# Side-chain changes in a minibinder designed against AdhR

The target was the HTH-type transcriptional regulator AdhR from Negativicutes, possibly a single domain of it.

Target sequence: MPYTIGEIAKYLNIPSSTLRFYDKMGLMPFVDRSESGIRLFKDSDIEWLLIIDCLKKSGMPVKNIREFIKLVEQGDASIDKRLEMFQQQRRHVEETIASLEEQLKILKFKCWYYKTAKEAGTTKVPRNMKEDELPEEFRPVRHKLRRLNEK

Starting binder sequence: RRRVSEEELQRDVNDAAEQAEWFLESEPNDEAYDLVFEVFRELEEDYGVDGGEFDELIERFRRRRDAQ

In silico complex, binder last:
Amino acid sequence: MPYTIGEIAKYLNIPSSTLRFYDKMGLMPFVDRSESGIRLFKDSDIEWLLIIDCLKKSGMPVKNIREFIKLVEQGDASIDKRLEMFQQQRRHVEETIASLEEQLKILKFKCWYYKTAKEAGTTKVPRNMKEDELPEEFRPVRHKLRRLNEK
Amino acid sequence: RRRVSEEELQRDVNDAAEQAEWFLESEPNDEAYDLVFEVFRELEEDYGVDGGEFDELIERFRRRRDAQ
Repeated sequence: MPYTIGEIAKYLNIPSSTLRFYDKMGLMPFVDRSESGIRLFKDSDIEWLLIIDCLKKSGMPVKNIREFIKLVEQGDASIDKRLEMFQQQRRHVEETIASLEEQLKILKFKCWYYKTAKEAGTTKVPRNMKEDELPEEFRPVRHKLRRLNEK
Repeated sequence: RRRVSEEELQRDVNDAAEQAEWFLESEPNDEAYDLVFEVFRELEEDYGVDGGEFDELIERFRRRRDAQ
């Protein structure tokens, strides 16, 4: 049962403007058209749209996504290249997650730091806490930040 | 032409600008700009009387193309 672009956008929670750009960028060659030229999305297009949206949102340039689509059209001959492409993108995302997790440790520490300062009326209280007075979870991040500041 | 909330319109305007930037970062040529403008006009038509903000996007990106 075909969907219009507005219907599929709502179903997938992807802005219709995003899907229109995917179409113009040549990322949706599999989508059917009616005799009048209206896009008709099939149930089988859903997985493709989600994959393309994932690649875009994870930072893949449009040129590389277009290359993926061309590789798919080559069938089984391109399986190794498609695997390598997804392995590289997975590693990129894993590195981004690790970086964000380190940033989050710092933010959690500063949230505690300023909550403590607020309760004490001064930043000198959390700043001068000895390591054994610090919550255990924040000891590594404060240690790291002070070592970097000394360099 | 569908009716939309002001919040939905602003989201689509912001999204359209973001996608145009993404596309043009990779392919900053006249053909890519033409496709960008085509999308903005399609969105403007879909929003009807509320679509005037897409005119501002068209002008912004036209000036960008002319300046390169």

All structures and binding effects described here were computed, and none was tested by experiment.

## Arg11Met, Gln19Ala, Leu35Tyr and Asp46Met

In the binder's first helix, Arg11 grazed target Asn13, while Gln19 lay against target Thr18 and Phe21 and hydrogen-bonded to Lys56. In its second helix, Leu35 rested on target Lys24 and Asp46 formed a salt bridge with Arg20.

The modelled interaction became weaker, and the starting binder remained the working design. Ala19 retained only Phe21, Met46 could not supply the salt bridge, and binder Asp15 lost its hydrogen bonds to target Ser17 and Thr18. These polar losses probably contributed.

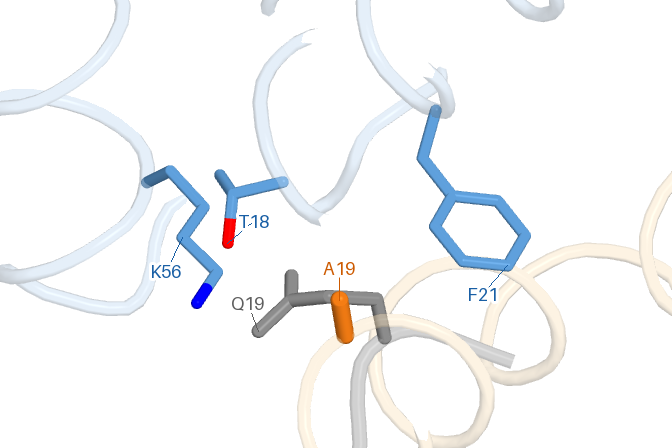
Gln19Ala beside target Thr18, Phe21 and Lys56, with the old side chain gray, the new one orange and target residues blue. Each close-up shows one of several predicted models, with close polar atoms joined by dashes; the text counts only contacts that most of the models share.

## Leu35Tyr

This candidate isolated the replacement of binder Leu35, which lay against target Lys24. It came out behind in the prediction. Tyr35 made only marginal contact with the lysine, suggesting that the rigid ring fitted less well than leucine.

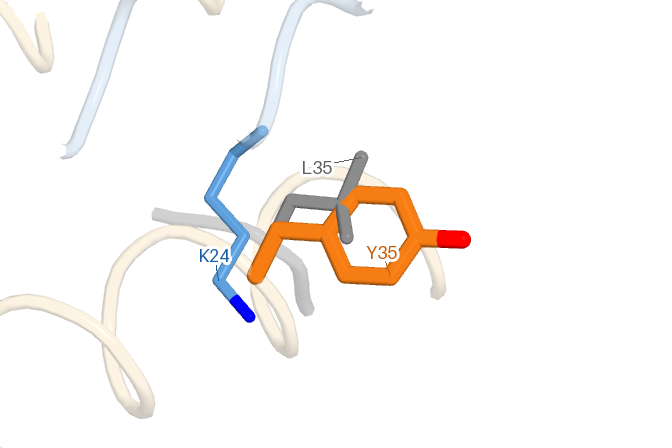
Leu35Tyr beside target Lys24.

## Arg11Tyr, Asp15Glu and Glu18Ser

Binder Asp15 sat against target Pro15 and hydrogen-bonded to Ser17 and to both the side chain and backbone of Thr18. Binder Arg11 and Glu18 lightly touched target Asn13 and Lys56, respectively.

The candidate was inferior by the score. Tyr11 only brushed Pro15, Ser18 had no lasting contact, and Glu15 made none of the aspartate's hydrogen bonds. The extra methylene may have carried the carboxylate past its partners.

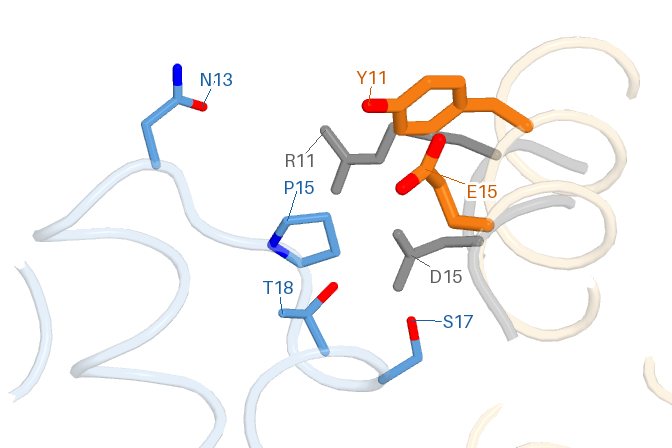
Asp15Glu and Arg11Tyr with target Asn13, Pro15, Ser17 and Thr18.

## Gln19Met

Binder Gln19, which contacted target Thr18 and Phe21 and hydrogen-bonded to Lys56, was changed alone. The modelled interaction grew stronger, and this candidate became the working design.

Met19 packed against all of those residues and also reached target Tyr22. A flexible, nonpolar chain apparently suited this aromatic surface well enough to outweigh the lost hydrogen bond.

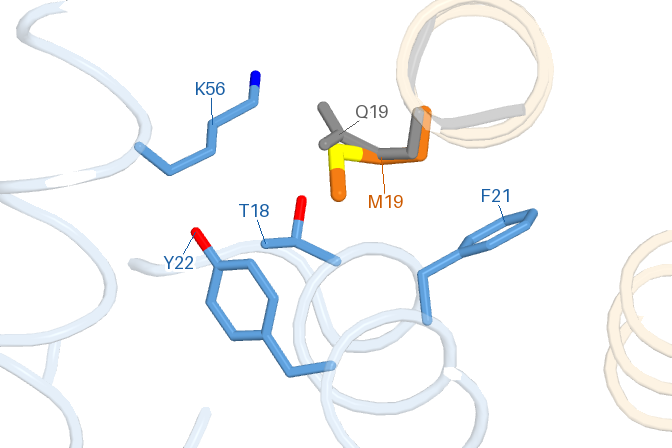
Gln19Met among target Thr18, Phe21, Tyr22 and Lys56.

## Asp12Glu, Leu43Met, Glu44Arg and Asp46Glu

Binder Asp12, in the first helix, only skimmed target Pro15, Ser16 and Ser17. In the second helix, Leu43 lay against target Ser17 and Arg20, Asp46 paired with Arg20, and Glu44 had no steady partner.

This candidate came out ahead in the prediction, and all four changes were carried forward. Glu12 packed on Pro15 and hydrogen-bonded to the side chains and backbones of both serines, while the other positions kept their roles. Glutamate's reach was the likeliest explanation, since a carboxylate suits the exposed backbone NH groups at the start of a helix, but the change was not isolated.

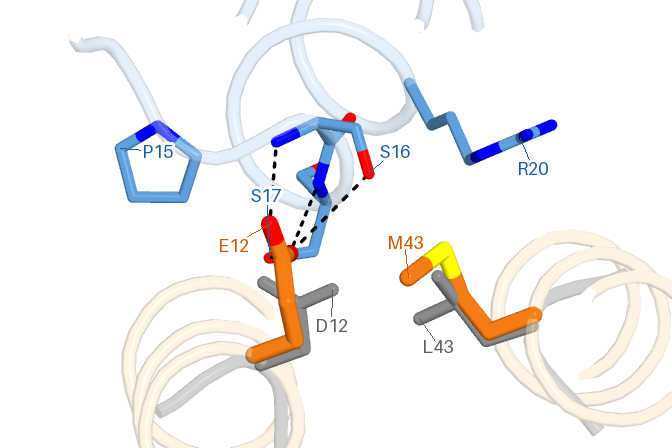
Asp12Glu and Leu43Met with target Pro15, Ser16, Ser17 and Arg20.

## Glu12Asp, Phe23Ile and Glu42Trp

Binder Glu12 bonded to target Ser16 and Ser17, Phe23 covered target Phe21 and Met25, and Glu42 formed salt bridges with target Arg20, Lys24 and Arg39.

By the score, the candidate was inferior to the working design. Ile23 kept the same partners, but Asp12 fell short of the serine bonds and Trp42 offered only packing against Arg20 and Lys24. These losses seemingly outweighed new contacts made by binder Glu18 and Trp22.

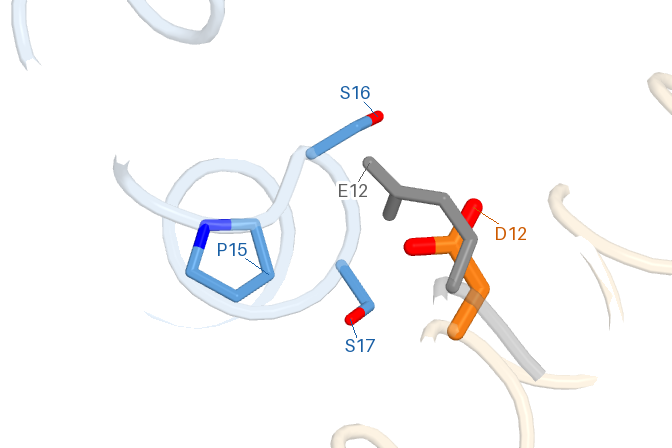
Glu12Asp near target Pro15, Ser16 and Ser17.

## Glu45Asp

Binder Glu45, in the second helix, had no steady contact with the target. The prediction was essentially unchanged, and Glu45 was retained. Aspartate also stayed clear of the target, so shortening this acid probably mattered little.

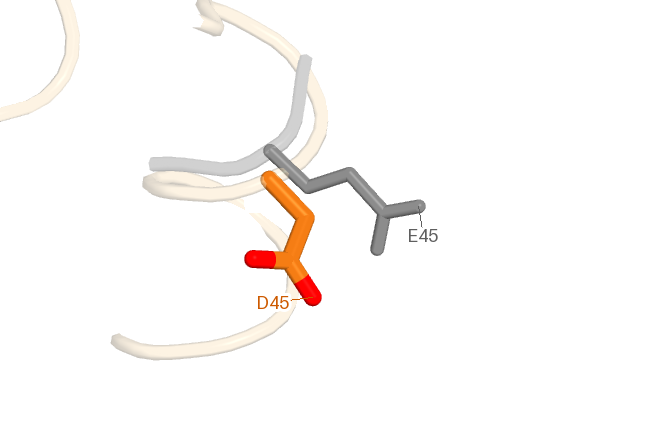
Glu45Asp, with no target residue near enough to be drawn.

## Ala16Ser, Met19Phe, Val36Tyr and Glu42Ser

Binder Ala16, Met19 and Val36 all bordered target Phe21, although Ala16 did so only loosely. Binder Glu42 paired with target Arg20, Lys24 and Arg39.

The candidate fell far behind in the prediction, and its placement on the target was too uncertain to assign contacts. Two added rings may have crowded Phe21 while serine removed a useful charge, but the cause remained unresolved.

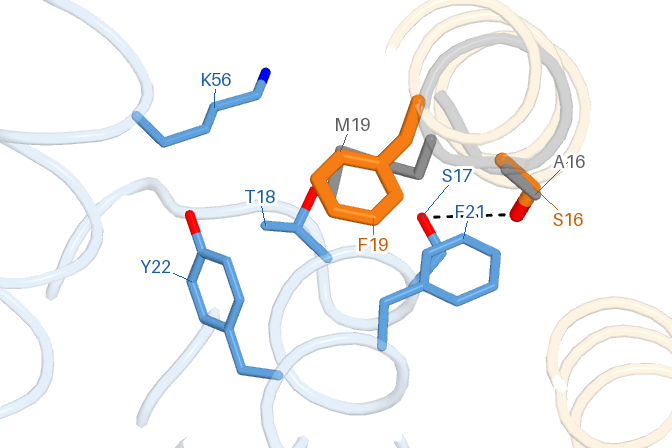
Met19Phe and Ala16Ser with target Ser17, Thr18, Phe21, Tyr22 and Lys56.

## Phe23Thr, Val36Ile and Met43Leu

Binder Phe23 contacted target Phe21 and Met25, Val36 contacted Phe21, and Met43 lay against target Ser17 and Arg20. The modelled interaction strengthened, and the working design took on all three changes.

Thr23 kept only Met25, while Ile36 and the restored Leu43 retained their partners. Binder Trp22 left Met25, gaining contact with target Pro61 and a hydrogen bond to the Met60 backbone, and binder Glu18 formed a salt bridge with target Lys56. A smaller residue 23 may have allowed this adjustment, since the same gains accompanied Ile23, though neither change was tested alone.

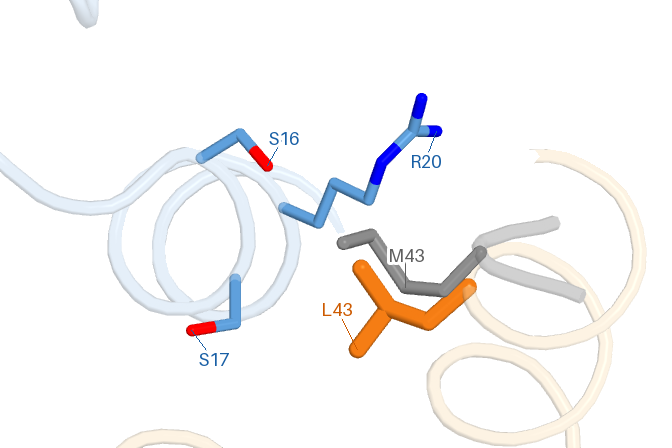
Met43Leu beside target Ser16, Ser17 and Arg20.

## Glu12Ser, Asp15Glu and Leu43Gln

Binder Glu12 and Asp15 hydrogen-bonded to the target's Ser16–Thr18 segment, and Leu43 rested on target Ser17 and Arg20. The candidate was markedly inferior by the score.

Ser12 scarcely reached Ser17, and Glu15 kept only its packing on Pro15. Gln43 gained hydrogen bonds to Ser16 and Arg20, but these apparently could not make up for those lost by the two acids.

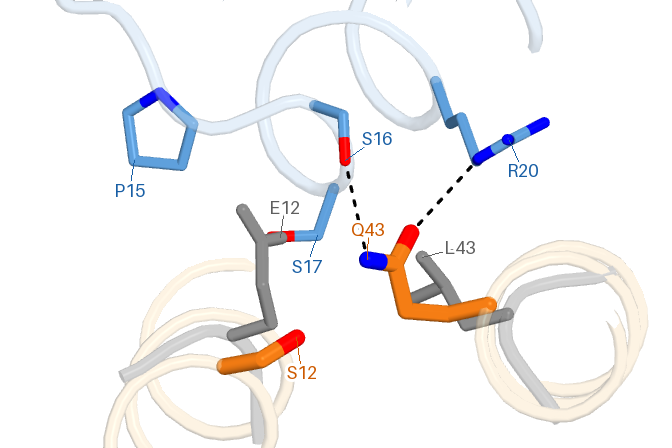
Leu43Gln and Glu12Ser with target Pro15, Ser16, Ser17 and Arg20.

## Ala20Val, Val39Phe, Glu42Ile and Leu43Val

Binder Ala20 touched target Phe21, and Val39 lay against target Arg20, Phe21 and Lys24. Binder Glu42 paired with Arg20 and Lys24, while Leu43 contacted Ser17 and Arg20.

The modelled interaction was much weaker. Val20 lost steady contact, Phe39 traded Arg20 and Lys24 for Ser17, Ile42 had no charge to offer, and Val43 only grazed Ser17. Binder Glu12 also lost most of its hydrogen bonds, suggesting that the altered packing disturbed the wider interface.

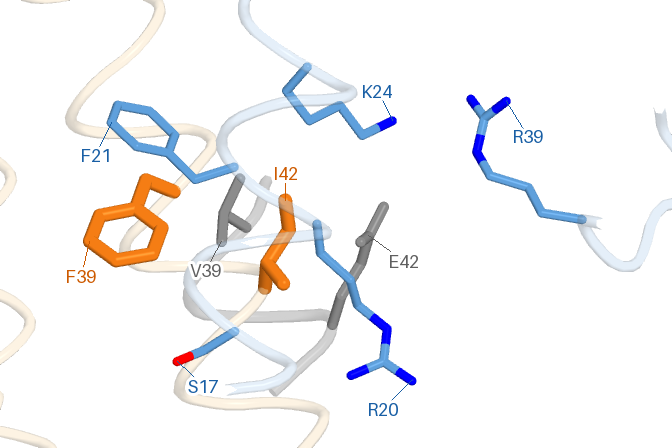
Val39Phe and Glu42Ile with target Ser17, Arg20, Phe21, Lys24 and Arg39.

## Glu12Ile, Met19Leu, Thr23Tyr and Glu46Gln

Binder Glu12 bonded to target Ser16 and Ser17, and Met19 packed among target Thr18, Phe21, Tyr22 and Lys56. Binder Thr23 touched target Met25, and Glu46 paired with Arg20.

In the prediction, this candidate trailed by a wide margin. Ile12 had no stable contact, Leu19 missed Tyr22, and Gln46 replaced the salt bridge with a hydrogen bond. Tyr23 reached target Val62, but that was probably small compensation.

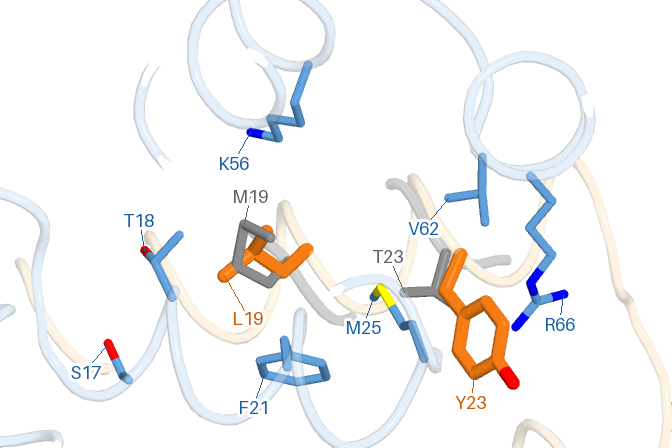
Met19Leu and Thr23Tyr with target residues including Thr18, Phe21, Met25, Lys56 and Val62.

## Glu12Asn, Asp15His, Glu18Arg and Leu43Phe

Binder Glu12 and Asp15 engaged the target's Pro15–Thr18 segment, Glu18 paired with target Lys56, and Leu43 contacted target Ser17 and Arg20. The candidate proved far inferior by the score.

His15 still hydrogen-bonded to Ser17 and Thr18, and Phe43 kept leucine's partners. However, Asn12 and Arg18 made no steady contacts, and binder Glu42 lost its bridge to Arg20. Removing three acids likely made the binder a poorer match for this positively charged face.

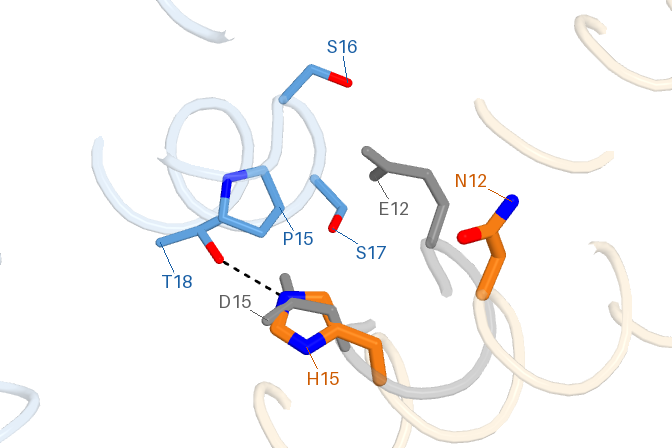
Asp15His and Glu12Asn with target Pro15, Ser16, Ser17 and Thr18.

## Glu27Gln, Glu42Trp and Glu46Asn

Binder Glu27, in the loop following the first helix, touched target Val62 and formed a salt bridge with Arg66. Binder Glu42 paired with target Arg20 and Lys24, and Glu46 with Arg20.

The candidate came out far behind in the prediction, with no reliable bound arrangement. Neutralizing acids in two separate parts of the interface was a plausible cause, although their individual effects were unknown.

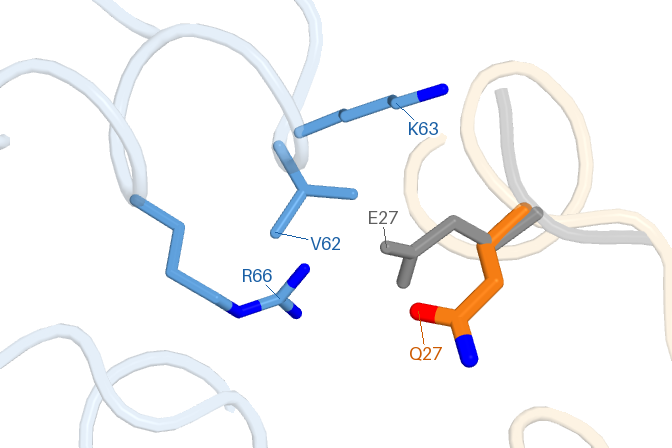
Glu27Gln, overlaid on the working design's pose, near target Val62, Lys63 and Arg66.

## Arg11Phe

Binder Arg11 had no persistent target contact in the working design. With phenylalanine in its place, the modelled interaction stayed about the same, and arginine was kept. Phe11 did pack on target Pro15, but this peripheral contact seemed to add little.

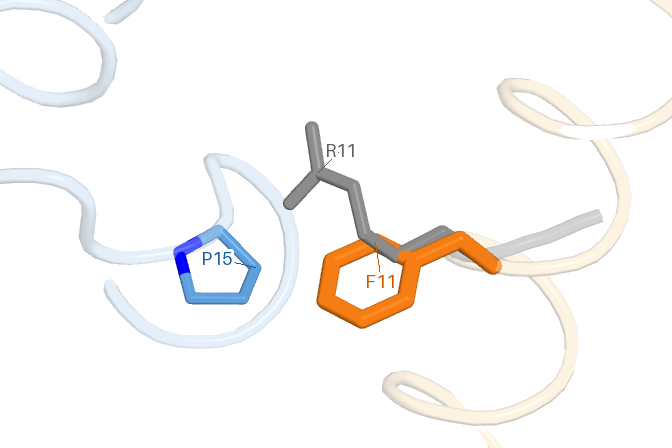
Arg11Phe beside target Pro15.

## Asp15Gln, Trp22Gln and Leu35Gln

Binder Trp22 sat among target Tyr22, Lys56, Pro61, Val62 and Ile65 and hydrogen-bonded to the Met60 backbone. Binder Asp15 bonded to target Ser17 and Thr18, and Leu35 lay against target Lys24 and Met25.

The modelled interaction weakened sharply. Gln22 made only a hydrogen bond to Lys56, Gln15 lost the Ser17 and backbone bonds, and Gln35 only brushed Lys24. Vacating the largely nonpolar tryptophan site was probably costly, though its share could not be separated.

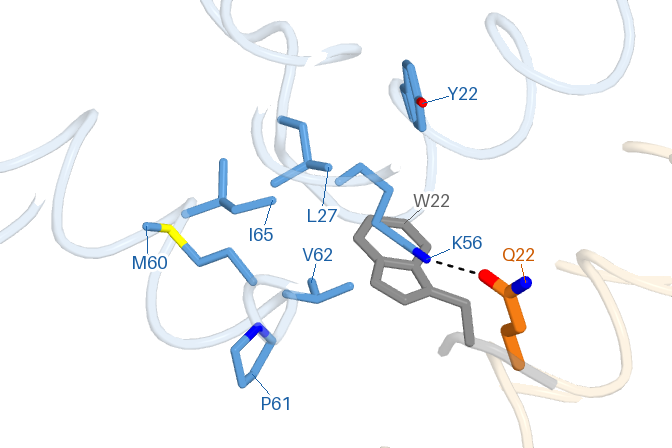
Trp22Gln with target Tyr22, Leu27, Lys56, Met60, Pro61, Val62 and Ile65.

## Ala20Leu

Binder Ala20, in the first helix, lay directly against target Phe21. This single change left the candidate far behind in the prediction.

Leu20 hardly contacted the ring, binder Phe40 lost it, and binder Trp22 lost target Pro61. As with Val20, a larger side chain yielded less contact, which suggested there was room here only for a small residue.

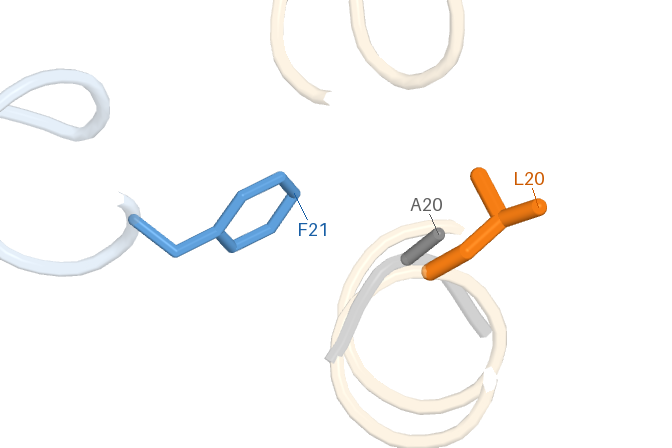
Ala20Leu beside target Phe21.

## The final design and what the predictions favor

The best design carried Asp12Glu, Gln19Met, Phe23Thr, Val36Ile, Glu44Arg and Asp46Glu. It was far superior to the starting binder by the score, and its interface was predicted with confidence.

Final binder sequence: RRRVSEEELQREVNDAAEMAEWTLESEPNDEAYDLIFEVFRELREEYGVDGGEFDELIERFRRRRDAQ

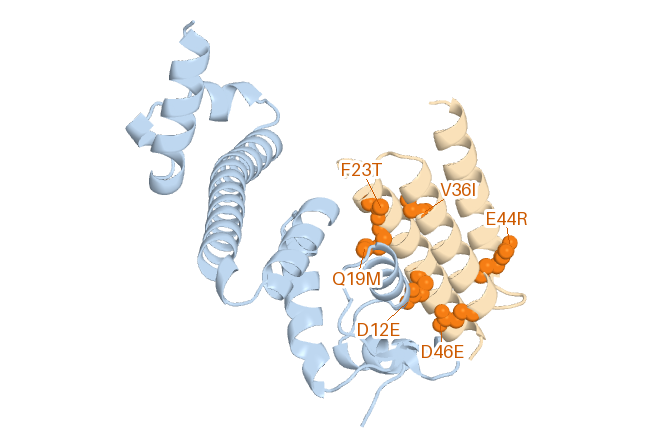
The final complex, with the target pale blue, the binder pale orange and side chains differing from the start shown as orange spheres.

The predictions favored closely fitted nonpolar packing around target Phe21, provided by flexible Met19, small Ala20, Ile36, Val39 and Phe40 of the binder. Alongside these, binder Trp22 filled the site bounded by target Tyr22, Pro61, Val62 and Ile65, Thr23 and Leu35 covered Met25, and Leu43 rested on Ser17 and Arg20.

Around this core, the predictions favored acids of the appropriate length: glutamate at binder position 12 and aspartate at 15 for the target's Ser16–Thr18 segment. Binder glutamates 18, 27, 38, 42 and 46 met target Lys56, Arg66, Lys24 and Arg20, whereas positions 11 and 45 appeared tolerant.

The clearest changes to avoid were leucine at binder position 20 and tyrosine at 35, each unfavorable alone. Evidence from combined changes also argued against crowding target Phe21 with new rings, replacing binder Trp22 with a polar residue, swapping the acid lengths at 12 and 15, or neutralizing the interfacial acids.